The starting design was a nanobody modelled against the helical surface of an HPt domain-containing protein from Thioclava sp. SK-1, which it met with its three CDR loops and part of its framework. Nothing here rests on binding measurements; every structure and outcome is a prediction. Both chains are numbered sequentially, not by an antibody scheme.

Target: MRCEETVRIDSDRIVALYSQMGQHAAERLMSKAIEDLAVQMVAVDVAIREGRQEAFGRAIDTLIPLATQVGMSKLVRIAQDLRAAVAAQDAVARDALLARLVRIGDRSLSEVWGIQDMSL

Starting nanobody: QVQLQESGGGLVQAGGSLRLSCAASGSNFRIYIFGWYRQAPGKQRELVAVIAKKSTNYADSVKGRFTISRDNAKNTVYLQMDSLRPEDTAVYYCNAVRFRGRLEHYWGQGTQVTVSS

The binder's I33, Y37, V50, F99 and L103 covered a hydrophobic patch that included target A38, V39, M41, V42, V46 and V102. At one edge, CDR2 hydrogen-bonded to target E35 and D36. Elsewhere, CDR3 bonded to target D106 and R49, and the framework reached target E50.

The first design combined I31H in CDR1 with S55T in CDR2, and predicted binding was greatly diminished. I31 had made no steady contact, whereas S55 had hydrogen-bonded to target E35 and D36 while packing against both. The variant could not be placed with confidence. Threonine keeps the hydroxyl, but its extra methyl may have crowded that snug site.

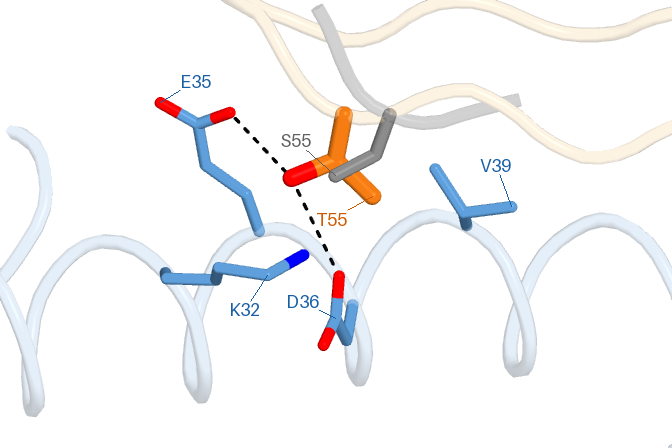
S55T beside target K32, E35, D36 and V39, with the old side chain gray, the new one orange and target residues blue. Each close-up shows one of several predicted models, with close polar atoms joined by dashes; the text goes by what most predictions agree on, which may be fewer bonds.

The K53R and S55T variant was expected to bind far less tightly than the starting design. K53, in CDR2, had lain against target E35, and again no reliable pose emerged. Suspicion fell on the shared S55T, although it was never tried alone.

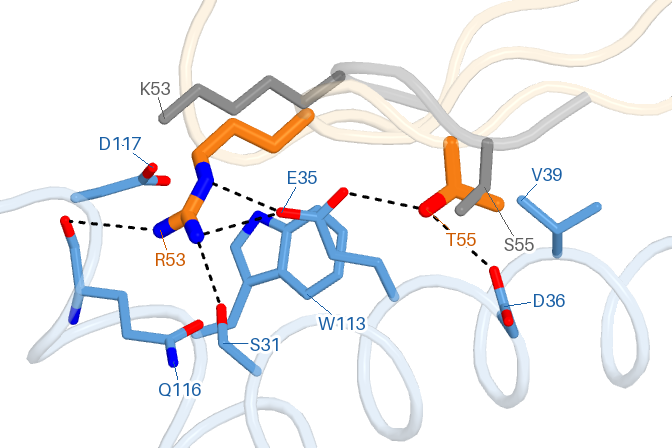
K53R and S55T with target E35, D36, W113, Q116 and D117.

Prediction placed Y32F in CDR1 with R98Y in CDR3 far below the starting design. Neither original residue had steadily touched the target, so the contacts did not explain why the pose became uncertain. One or both may have supported loop shape.

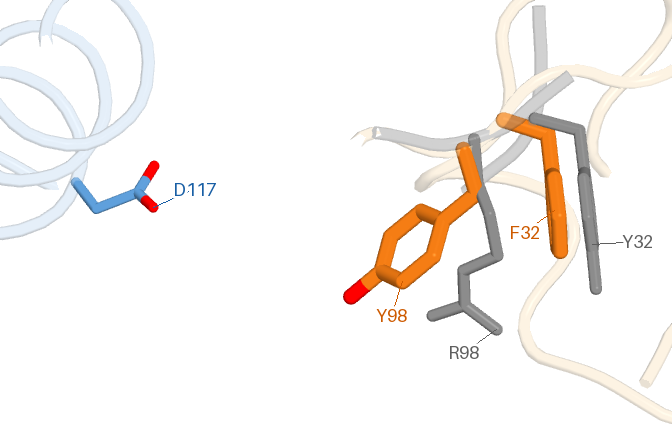
Y32F and R98Y near target D117.

Next came R98E and L103K in CDR3, which sharply lowered the predicted affinity. No convincing complex formed in the model. L103 had packed against target V42, D45 and V102, and a lysine there would bring charge into largely greasy surroundings. The charge reversal at binder position 98 could also have contributed.

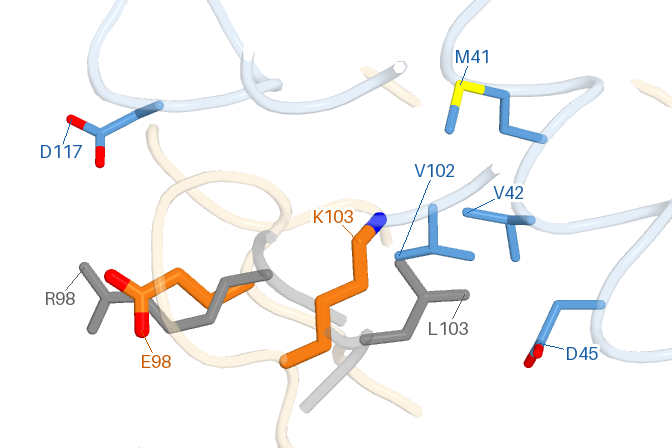
L103K and R98E laid onto the earlier pose, with target M41, V42, D45, V102 and D117.

After N57V in CDR2 and E104R in CDR3, modelled binding improved. The valine kept the asparagine's contact with target V39 and added A43, as suits a small nonpolar side chain. The binder's V50 also gained target V42, while Q44 and H105 lost hydrogen bonds. Position 104 made no steady contact before or after, but a charge effect could not be excluded. Both substitutions were carried forward, and this became the working design.

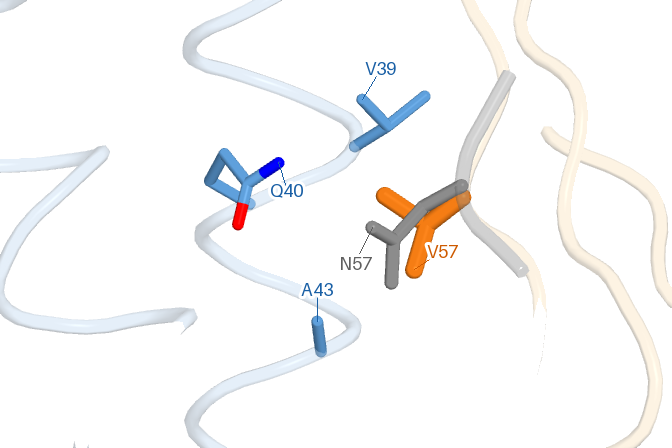
N57V with target V39, Q40 and A43.

With I31V and the CDR3 substitution V97T, predicted binding was preserved. V31 merely grazed target M118 and L120, and T97 brushed target V42 as lightly as the valine had. Such marginal contacts seemed to matter little, and the working design stood.

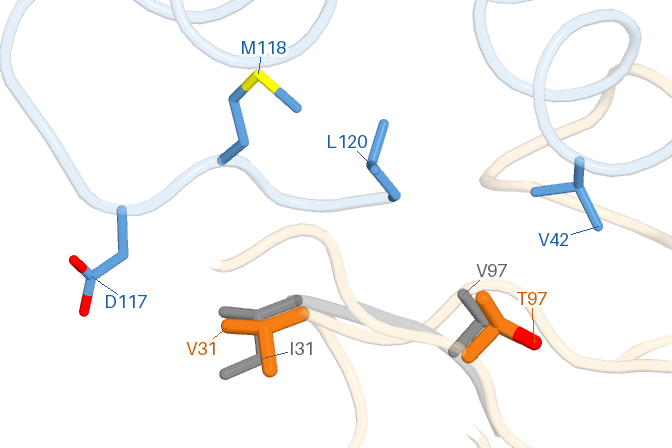
I31V and V97T with target V42, D117, M118 and L120.

The variant with I33L in CDR1 and the reversion V57N was expected to bind about as well as the working design, and was not adopted. Leucine kept target A38 but traded V42 for V39, while the asparagine only skimmed target V39, Q40 and A43. That valine could be given up here cautioned against crediting it alone for the earlier gain.

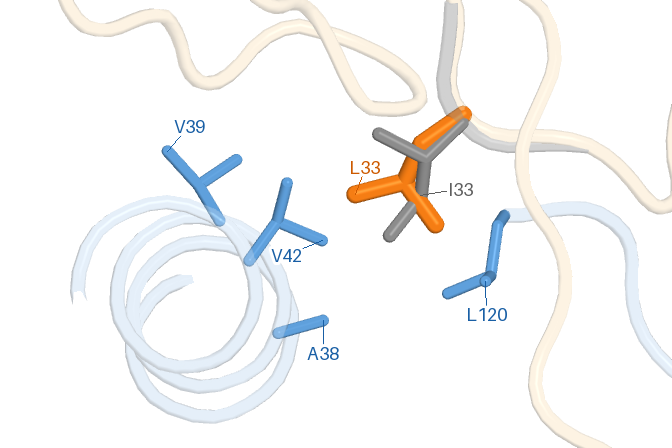
I33L with target A38, V39, V42 and L120.

The calculation put I31H with K53R above the working design. Where I31 had lacked a steady partner, histidine hydrogen-bonded to target D117. Where K53 had simply rested on target E35, arginine bonded to it through the backbone, packed on W113, hydrogen-bonded to Q116 and formed a salt bridge with D117. The binder's R30 also paired with D117. Arginine's long reach and flat, charged tip plausibly suited this aromatic and acidic corner. The pair joined the working design, and since each had earlier fared badly alongside S55T, the case against that threonine grew.

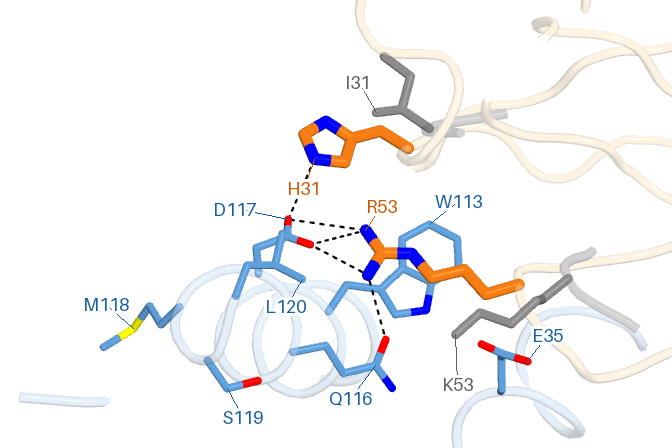
I31H and K53R with target E35, W113, Q116 and D117.

Then came V50I in CDR2 and G101N in CDR3, which neither raised nor lowered the predicted affinity appreciably. Isoleucine added target A43 to the existing V39 contact, but the binder's L47 lost A43. Asparagine kept the glycine's bond to target D106, which used the backbone. Neither was retained.

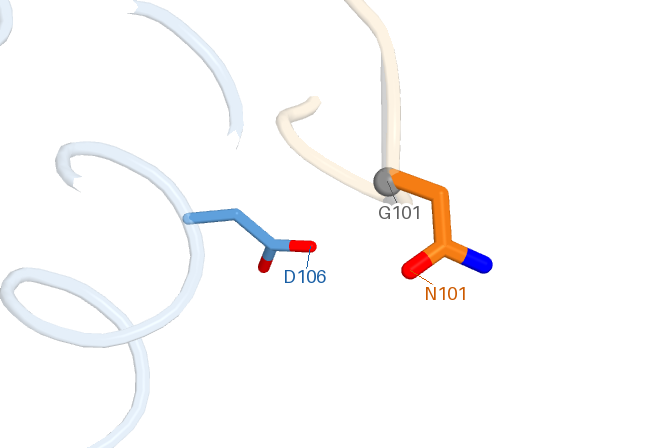
G101N beside target D106.

Following H31D and V97D, computed binding was reduced. The histidine's bond to target D117 disappeared, as did the packing of V97 on target V42, and neither aspartate found a steady partner. One probably faced like charge and the other an unwelcoming nonpolar surface.

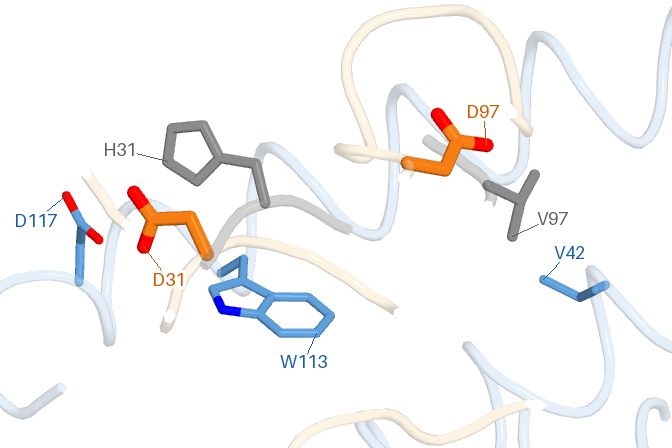
H31D and V97D with target V42, W113 and D117.

With K54T and S55N in CDR2, predicted binding was greatly diminished. Position 54 lost its backbone bond to target E35. N55 still bonded to target D36 and reached the backbone of K32, but gave up the serine's bonds to E35. The binder's R30 and H31 also let go of target D117, suggesting that a disturbance here spread to the neighboring loop.

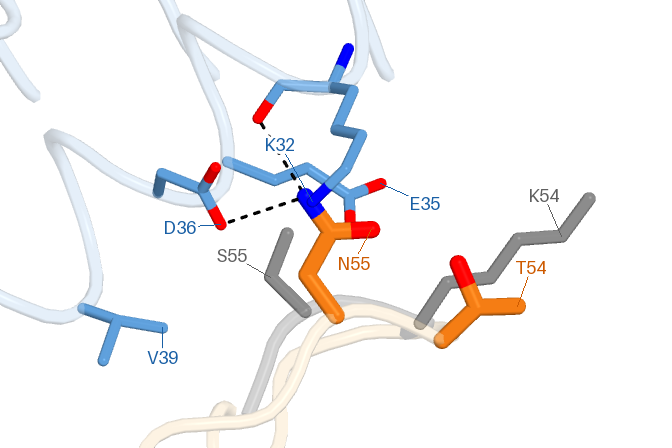
K54T and S55N with target K32, E35, D36 and V39.

The variant carrying R30H in CDR1 and R53N was expected to bind less tightly than the working design. Both salt bridges to target D117 went, along with the bond from H31. The short asparagine held target E35 but no longer reached W113 or Q116, consistent with a need for length and positive charge.

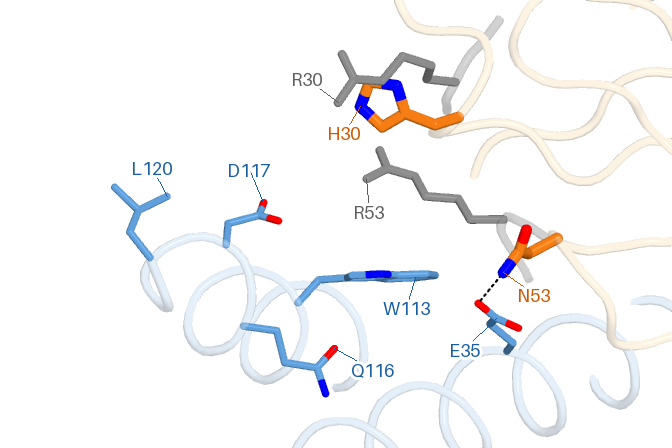
R30H and R53N with target E35, W113, Q116 and D117.

Modelling placed F99K with L103Y, both in CDR3, far below the working design. F99 had nestled among target A38, M41, V42, V102 and L109, with L103 alongside, and the variant had no dependable pose. Lysine would put charge in that hydrophobic hollow, and tyrosine may have been too bulky for the leucine's place.

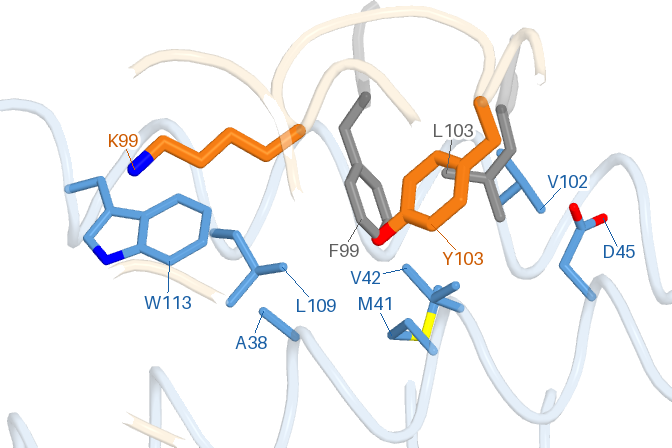
F99K and L103Y with target A38, M41, V42, V102 and L109.

Next were V97G and G101R, which lowered the predicted affinity steeply. The pose shifted, glycine lost the valine's packing on target V42, and R101 barely met target D106, the backbone bond having gone. Since asparagine had been tolerated at 101, arginine's size or charge, or a looser CDR3 from the new glycine, was a likelier cause than losing G101 itself.

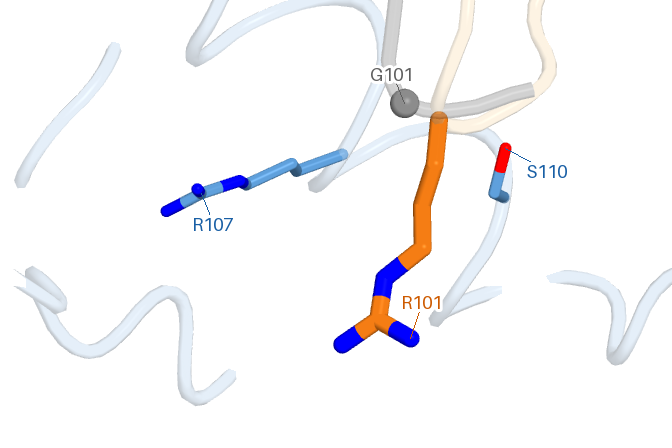
G101R near target R107 and S110, with the old binder laid onto the new pose.

After K54G and the CDR3 substitution H105N, modelled binding was reduced. Glycine kept the backbone bond to target E35, though neighboring R53 lost its own. H105 had bonded to target D45 and packed on R49, whereas the smaller asparagine only brushed D45 and V46. The binder's L103 also lost its backbone bond to R49, so both edges appeared to loosen.

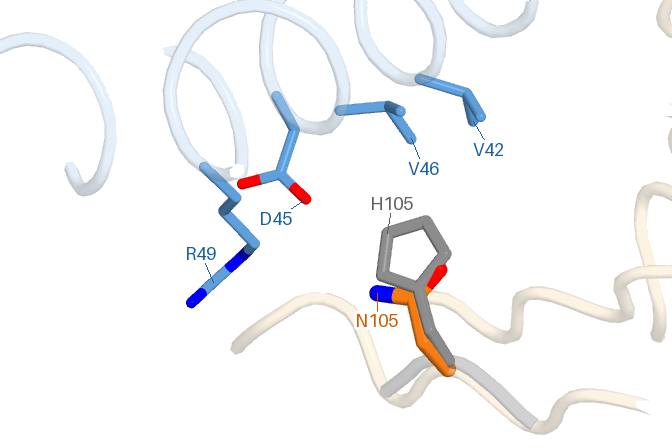
H105N with target V42, D45, V46 and R49.

With I33W and V57I, predicted binding was greatly diminished. I33 had fitted among target A38, V42 and W113, and V57 had rested on target V39. The variant could not be confidently positioned. Leucine had been accepted at 33, so the much larger tryptophan was the likelier obstacle, though it was not isolated.

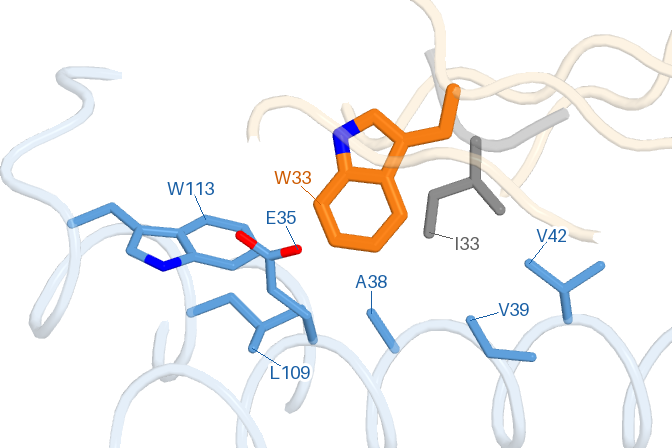
I33W with target E35, A38, V39, V42, L109 and W113.

The H31R and R53K variant was expected to bind less tightly than the working design. R31 only grazed target Q116, K53 packed on target E35 and L120, and the bonds from binder positions 30, 31 and 53 to target D117 all vanished. Positive charge alone was apparently insufficient without the right hydrogen-bonding geometry.

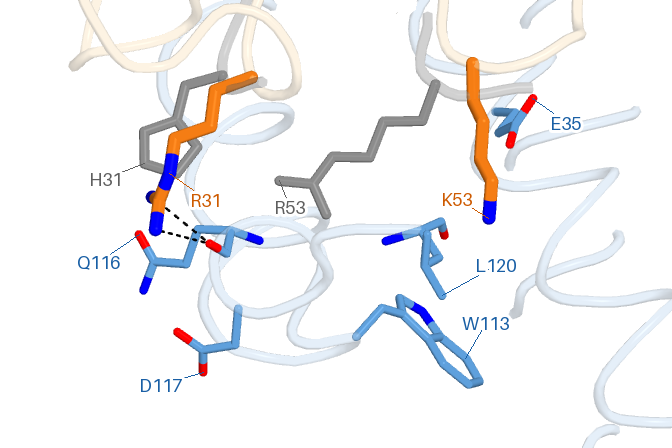
H31R and R53K with target E35, W113, Q116, D117 and L120.

The best design overall carried I31H, K53R, N57V and E104R. It had a confidently modelled interface and was predicted to bind far better than the start.

Final nanobody: QVQLQESGGGLVQAGGSLRLSCAASGSNFRHYIFGWYRQAPGKQRELVAVIARKSTVYADSVKGRFTISRDNAKNTVYLQMDSLRPEDTAVYYCNAVRFRGRLRHYWGQGTQVTVSS

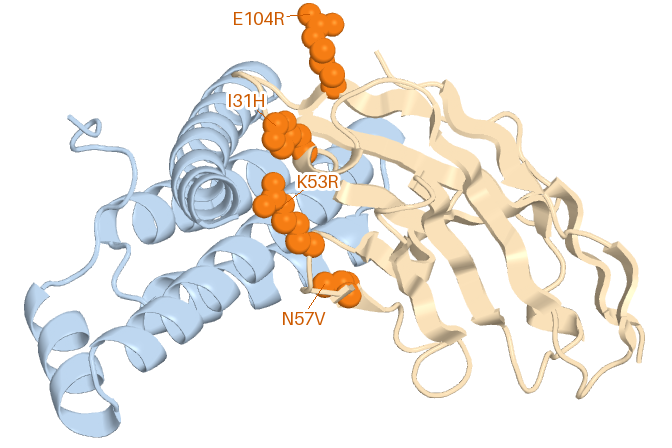
The final complex, with the target pale blue, the binder pale orange and side chains that differ from the start as orange spheres.

Because substitutions came in pairs, individual roles remained inferences. The predictions favored a close-fitting nonpolar center over target A38, V39, V42 and V102: phenylalanine at binder position 99, leucine at 103, isoleucine or leucine at 33, and valine or isoleucine at 50. Around it, they favored binder S55 against target E35 and D36, H105 against target D45 and R49, and R30, H31 and R53 converging on target D117, with R53 also lying on W113. Binder V57 and R104 were favored together, though asparagine could serve at 57. The changes to avoid were a larger residue at 55, charge or extra aromatic bulk in the center, aspartate or glycine at 97, acid facing target D117, and casual replacement of binder Y32 or R98, which may matter without steadily touching the target.